Mutating a minibinder against a Novosphingobium head-tail adaptor protein

The target was a head-tail adaptor protein from Novosphingobium, possibly a single domain of it. Its site spanned strands, loops and a short helical stretch.

Target sequence: MRGAGARDHSISFHHVVTAENSMGEPVDDASYPLICKEWARVIFGRGSERRAAAIEGSDQPATFIVLANAKTRSISVGDVIVFDDAHWDIQNKSPLDRAEIEFTAVRRAA

Starting 64-residue binder: SNEEDDNSLSLDFLKEIIEEVRGMSKEEVTAITTERMKKKGLDEEDVELGIIQVLDYLEFLENQ

Here is the predicted structure of the unmutated complex.
Amino acid sequence: MRGAGARDHSISFHHVVTAENSMGEPVDDASYPLICKEWARVIFGRGSERRAAAIEGSDQPATFIVLANAKTRSISVGDVIVFDDAHWDIQNKSPLDRAEIEFTAVRRAA
Amino acid sequence: SNEEDDNSLSLDFLKEIIEEVRGMSKEEVTAITTERMKKKGLDEEDVELGIIQVLDYLEFLENQ
Repeated sequence: MRGAGARDHSISFHHVVTAENSMGEPVDDASYPLICKEWARVIFGRGSERRAAAIEGSDQPATFIVLANAKTRSISVGDVIVFDDAHWDIQNKSPLDRAEIEFTAVRRAA
Repeated sequence: SNEEDDNSLSLDFLKEIIEEVRGMSKEEVTAITTERMKKKGLDEEDVELGIIQVLDYLEFLENQ
């Protein structure tokens, strides 16, 4: 596997919006309006958390570290990251320090 | 070329710029960030993104 460690990349954060008509019924596939683009440090998984989750064969977790700002602090579980031609479902958000926020996400299957 | 590893985007590079420009006007921050990023060989799109990120972070600190 590629064990080159962390690399910094441009990524984008998007909302997931399920379309509904005025009666609250789902009518379309989800859409993904852009929240922001960020430089991110991307770390492909190693560690105790990955060991606990690795019994499946299909999940590919990664950690995305970005600078804190009003936009990135507004991002939460349920939003997605677009990176490496894939959508990554955000699983957790935590402050890394006062300057940086850490998101953990899992690559969505095609 | 190994230049991409030495000249690549990184959060550490952004944080270095932020420490250099802390307390300056937005105009000065934009000019210095642009100069630093162009010297590193980043293209126009990456320079624009970097400026936005530096300004957004500084604005965030002011509102703490």

The target's strands contributed Asp8, Ser10, Lys37, Glu38, Trp39, Arg41, Ile65, Leu67 and Glu100, with Ala68, Asn69, Ala99 and helical Arg73 also at the site. The binder met it mainly through helices 2 and 4. All structures and binding outcomes here were computed, not measured. Each step mutated the running best and was compared with it.

1. Binder Ser10 to Asp and Phe60 to Leu ranked lower, with no reliable pose. Ser10, in helix 2, had made a backbone hydrogen bond to target Asp8, where another carboxylate might be repelled. Phe60, in helix 4, had rested against target Ala68, Asn69 and Arg73, which leucine might cover less well.

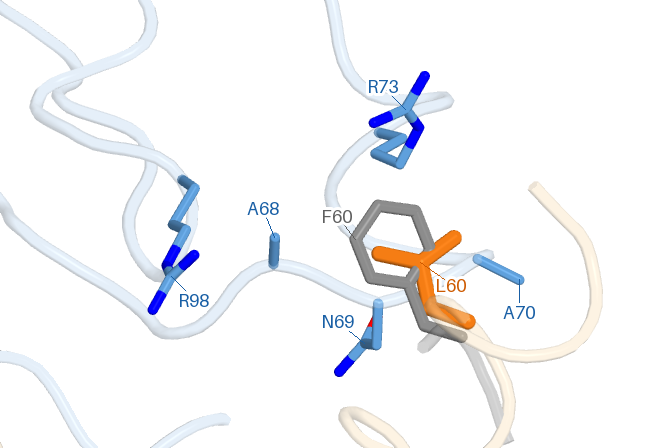
Phe60 to Leu near target Ala68, Asn69 and Arg73, with the old side chain gray, the new one orange and target residues blue. The close-ups each come from a single predicted structure, whose polar contacts are dashed; the text goes by what most predictions agree on, which may be fewer bonds.

2. With binder Lys15 to Glu and Leu49 to Ala, computed binding went down. The pose was uncertain, but the mutations replaced helix 2's salt-bridge partner for target Glu100 with a like charge, and shortened a helix 4 side chain that had contacted target Ser10, Lys37, Glu38 and Trp39. Either could have hurt.

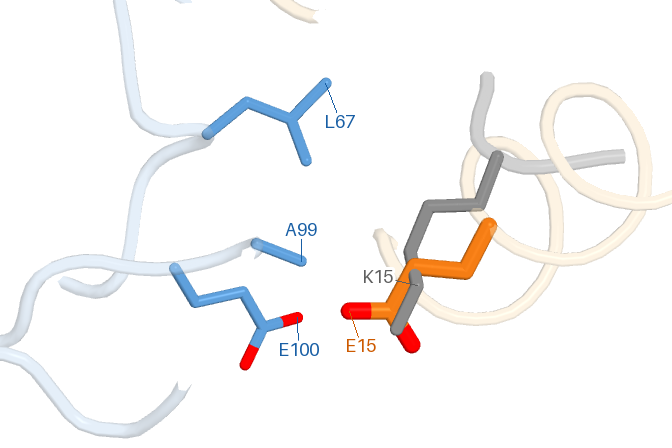
Lys15 to Glu beside target Leu67 and Glu100.

3. Binder Leu49 to Ala and Gln53 to Glu came out behind in the prediction, without a trustworthy pose. Gln53, in helix 4, had hydrogen-bonded to target Glu38 and the Trp39 backbone. Glutamate lacks the amide's hydrogen-bond donor and might repel Glu38, compounding any loss of leucine packing.

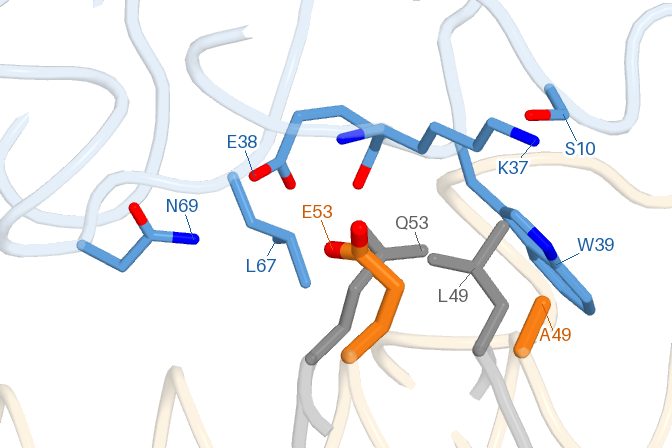
Gln53 to Glu and Leu49 to Ala near target Lys37, Glu38 and Trp39.

4. Binder Ser10 to Val and Gln53 to Asn ranked higher and became the running best. Valine kept the backbone bond to target Asp8 and added nonpolar contact with Trp39. The shorter amide at 53 kept its hydrogen bonds and gained one to the target's Lys37 backbone. Binder Asp46 also gained a backbone bond to Trp39, while binder Leu9 stopped packing there. Either mutation could have helped.

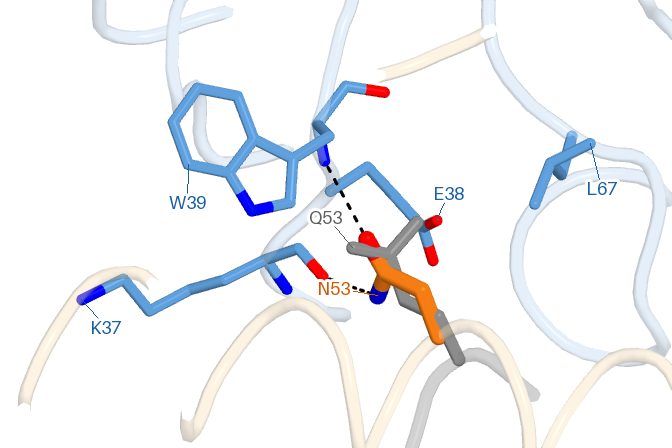
Gln53 to Asn beside target Lys37, Glu38 and Trp39.

5. Binder Lys15 to Arg and Glu45 to Ala left predicted affinity about the same, so neither was kept. Arginine preserved the contacts with target Leu67 and Glu100 and added a salt bridge to Asp97, suggesting either positive side chain could serve. Position 45, in helix 4, had no lasting contact before or after.

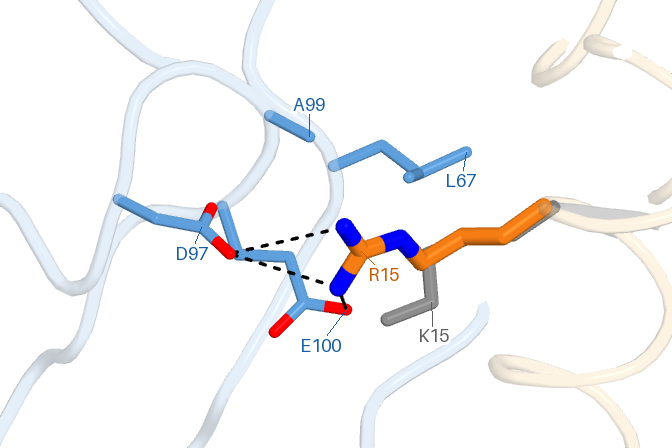
Lys15 to Arg near target Leu67, Asp97 and Glu100.

6. Binder Asn53 to His and Tyr57 to Leu ranked far lower and could not be placed reliably. A bulkier imidazole may have been unable to reproduce asparagine's hydrogen bonds along target Lys37 to Trp39. Helix 4 also lost the ring that had lain against target Ala99.

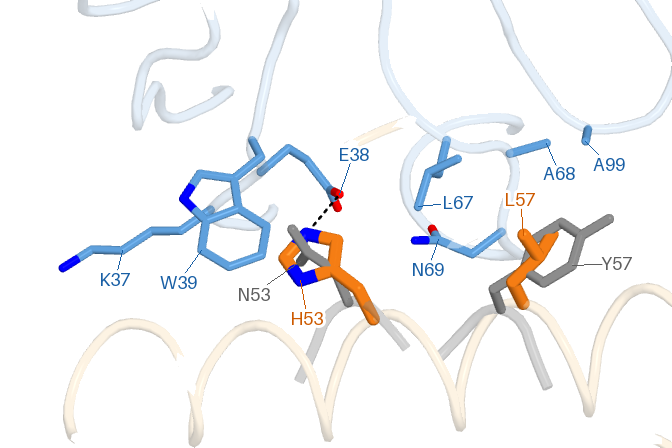
Asn53 to His and Tyr57 to Leu near target Glu38, Trp39 and Ala99.

7. Computed binding fell sharply with binder Leu49 to His and Phe60 to Asn. Histidine retained target Lys37 and Trp39 but lost Ser10 and Glu38. Asparagine still touched target Asn69 and hydrogen-bonded to Arg73, but lost Ala68. The new bond apparently could not offset making two hydrophobic positions polar.

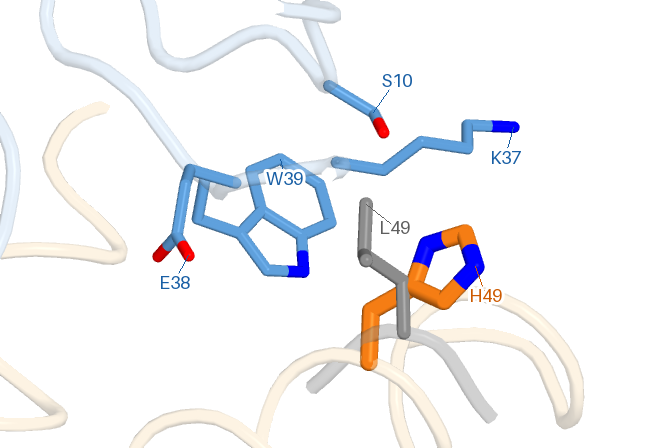
Leu49 to His near target Ser10, Lys37, Glu38 and Trp39.

8. Binder Asn7 to Arg and Leu9 to Gly were predicted to bind better, and both were carried forward. Position 7, in helix 1, went from no stable contact to lying against target Trp39, despite nearing the target's own Arg7. Loop position 9 only grazed the target either way. Arginine's fit against the indole or glycine's flexibility might explain the gain.

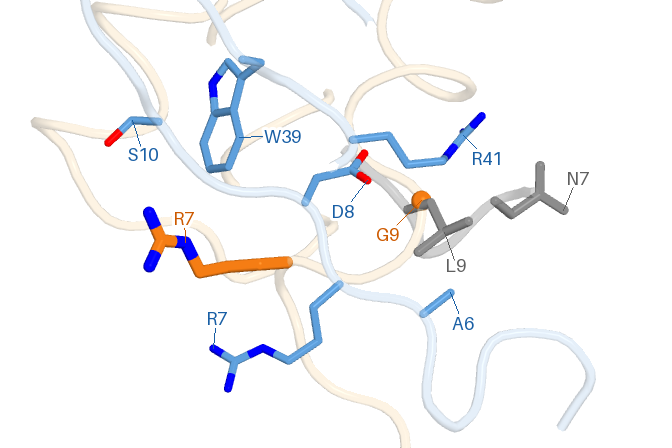
Leu9 to Gly and Asn7 to Arg near target Arg7, Asp8 and Trp39.

9. Predicted affinity was lower with binder Leu11 to Tyr and Leu49 to Ala. In helix 2, tyrosine kept the backbone bond to target Asp8 and the Ile65 contact, reached further residues including Trp39 and Arg41, and hydrogen-bonded to Glu100. However, both it and binder Leu14 lost target Leu67, and Ala49 only brushed the target. That lost hydrophobic packing may have outweighed the additions.

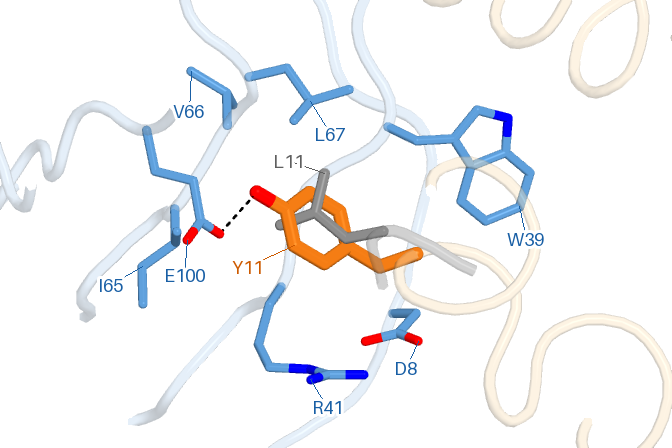
Leu11 to Tyr among target Trp39, Arg41, Ile65, Leu67 and Glu100.

10. Binder Asp5 to Glu and Phe60 to Lys ranked lower. Position 5, in helix 1, lost only a faint contact with target Arg7. Lysine kept target Ala68 and Asn69 and hydrogen-bonded to the Arg98 backbone, but brought positive charge near Arg73, where the neutral ring was probably a better fit.

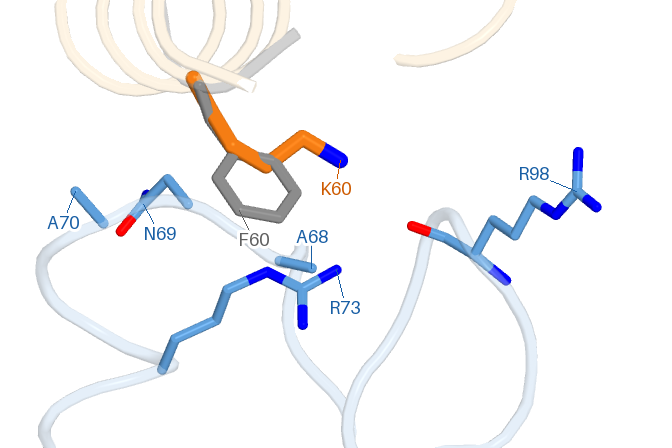
Phe60 to Lys near target Asn69, Arg73 and Arg98.

11. Binder Asp5 to Glu and Val10 to Asn were predicted to bind worse, and the pose shifted. Glu5 made no lasting contact. Asn10 stayed against target Trp39 and hydrogen-bonded to His9, but binder positions 10 and 11 both lost their backbone bonds to target Asp8. Those bonds may have held helix 2 in register.

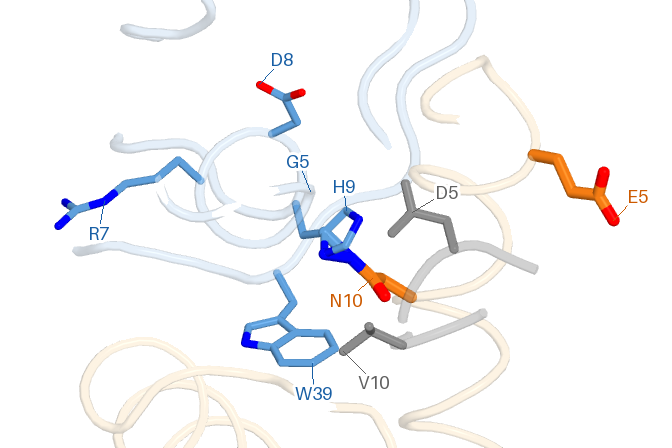
Val10 to Asn and Asp5 to Glu near target Asp8, His9 and Trp39.

12. Computed binding hardly moved with binder Glu4 to Leu and Asp12 to Glu, so the running best stood. Position 4, in helix 1, stayed out of steady contact. Position 12, in helix 2, lost its salt bridge to target Arg41 and remained near the like-charged Glu100, suggesting that bridge contributed little.

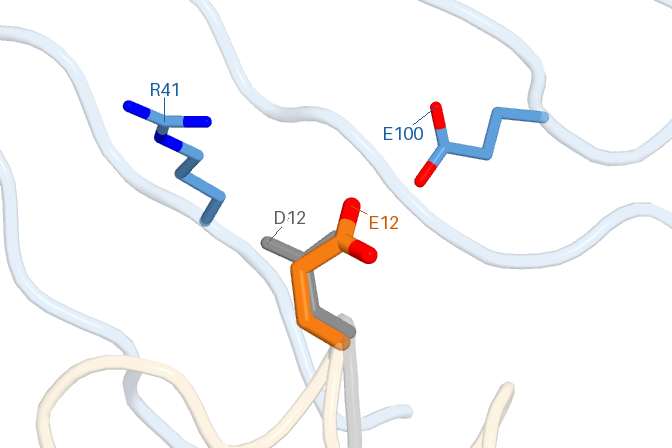
Asp12 to Glu near target Arg41 and Glu100.

13. Binder Val10 to Leu and Lys15 to Tyr came out far behind in the prediction. Leucine kept valine's contacts. Tyrosine still lay against target Leu67 and Glu100 but could not form the salt bridge, while binder Leu11 traded Leu67 for Trp39. The missing charge was a plausible cause, though leucine's bulk could also have mattered.

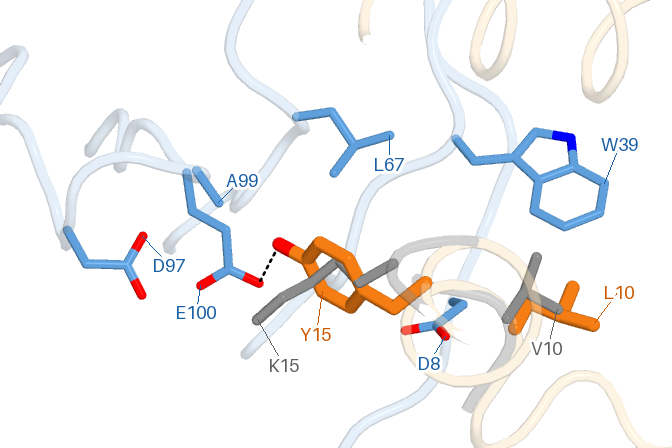
Lys15 to Tyr and Val10 to Leu near target Asp8, Trp39, Leu67 and Glu100.

14. Binder Glu19 to Asp and Leu49 to Ser ranked much lower. Position 19, in helix 2, had no stable contact in either form. Small, polar serine only grazed target Ser10 and Trp39, probably leaving leucine's place unfilled.

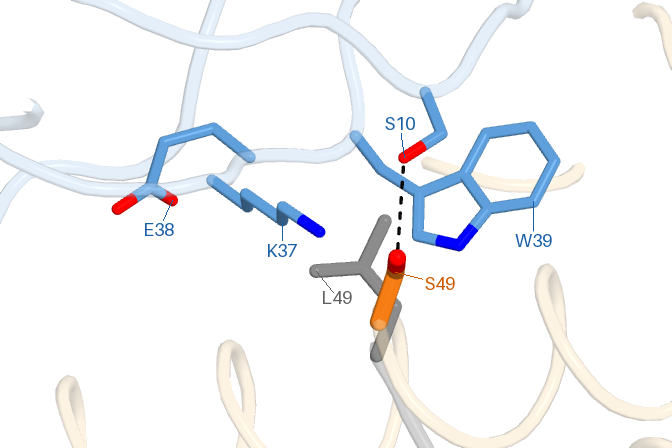
Leu49 to Ser near target Ser10 and Trp39.

15. With binder Glu19 to Asp and Leu49 to Phe, predicted affinity dropped steeply. Asp19 again made no lasting contact. Phenylalanine kept target Ser10 and Lys37 but lost Glu38 and Trp39, suggesting that shape mattered as well as hydrophobicity. A cost from Asp19 could not be excluded here or in step 14.

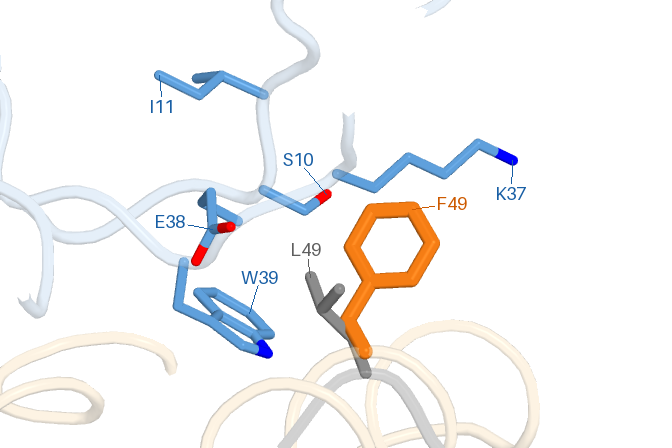
Leu49 to Phe near target Ser10, Lys37 and Trp39.

16. Binder Ser8 to Arg and Arg22 to Glu raised computed binding, and both were kept. Neither new loop residue held a target contact, and Ser8 had only brushed target Ala6. Binder Ile18 replaced Leu14 against target Leu67, and binder Val10 stopped packing against target Asp8. The contacts did not explain the gain.

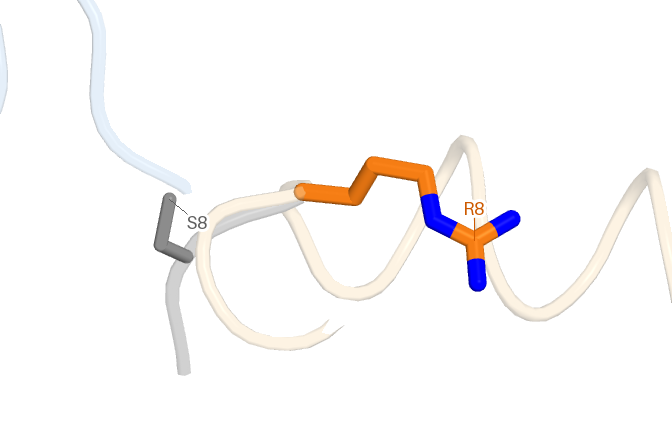
Ser8 to Arg, with the old binder laid onto the new pose and no target residue close enough to draw.

The design from step 16 was the overall best, combining the mutations from steps 4, 8 and 16. It was predicted to bind far better than the start, with a confidently modelled interface.

Final sequence: SNEEDDRRGVLDFLKEIIEEVEGMSKEEVTAITTERMKKKGLDEEDVELGIINVLDYLEFLENQ

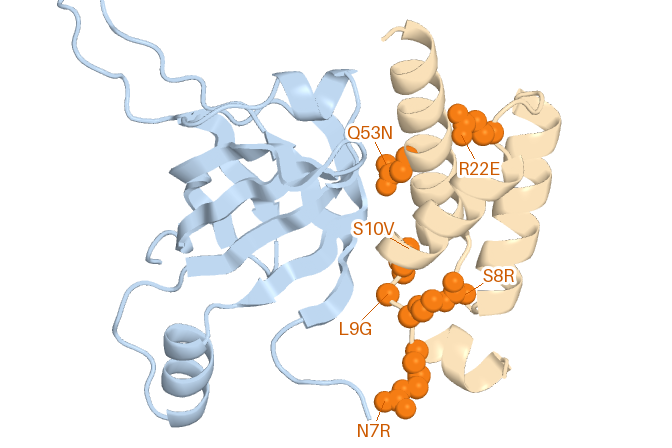
The final complex, with the target pale blue, the binder pale orange and side chains that differ from the start as orange spheres.

Because mutations came in pairs, individual preferences remained inferences. On binder helix 4, the predictions favored leucine at 49 against target Ser10 and Lys37 to Trp39, a short amide at 53 bonding along that strand, and aromatic rings at 57 and 60 against the target's Leu67 to Asn69, Arg73 and Ala99. On helix 2, they favored compact, nonpolar valine at 10, backbone bonds from 10 and 11 to target Asp8, aliphatic side chains at 11, 14 and 18 covering target Trp39, Ile65 and Leu67, and lysine or arginine at 15 for target Glu100.

The predictions argued against smaller, polar or aromatic replacements for binder Leu49, giving up the ring at 60 or the positive charge at 15, and placing acids beside target Asp8 or Glu38. Extra hydrogen bonds did not rescue designs that also gave up hydrophobic packing.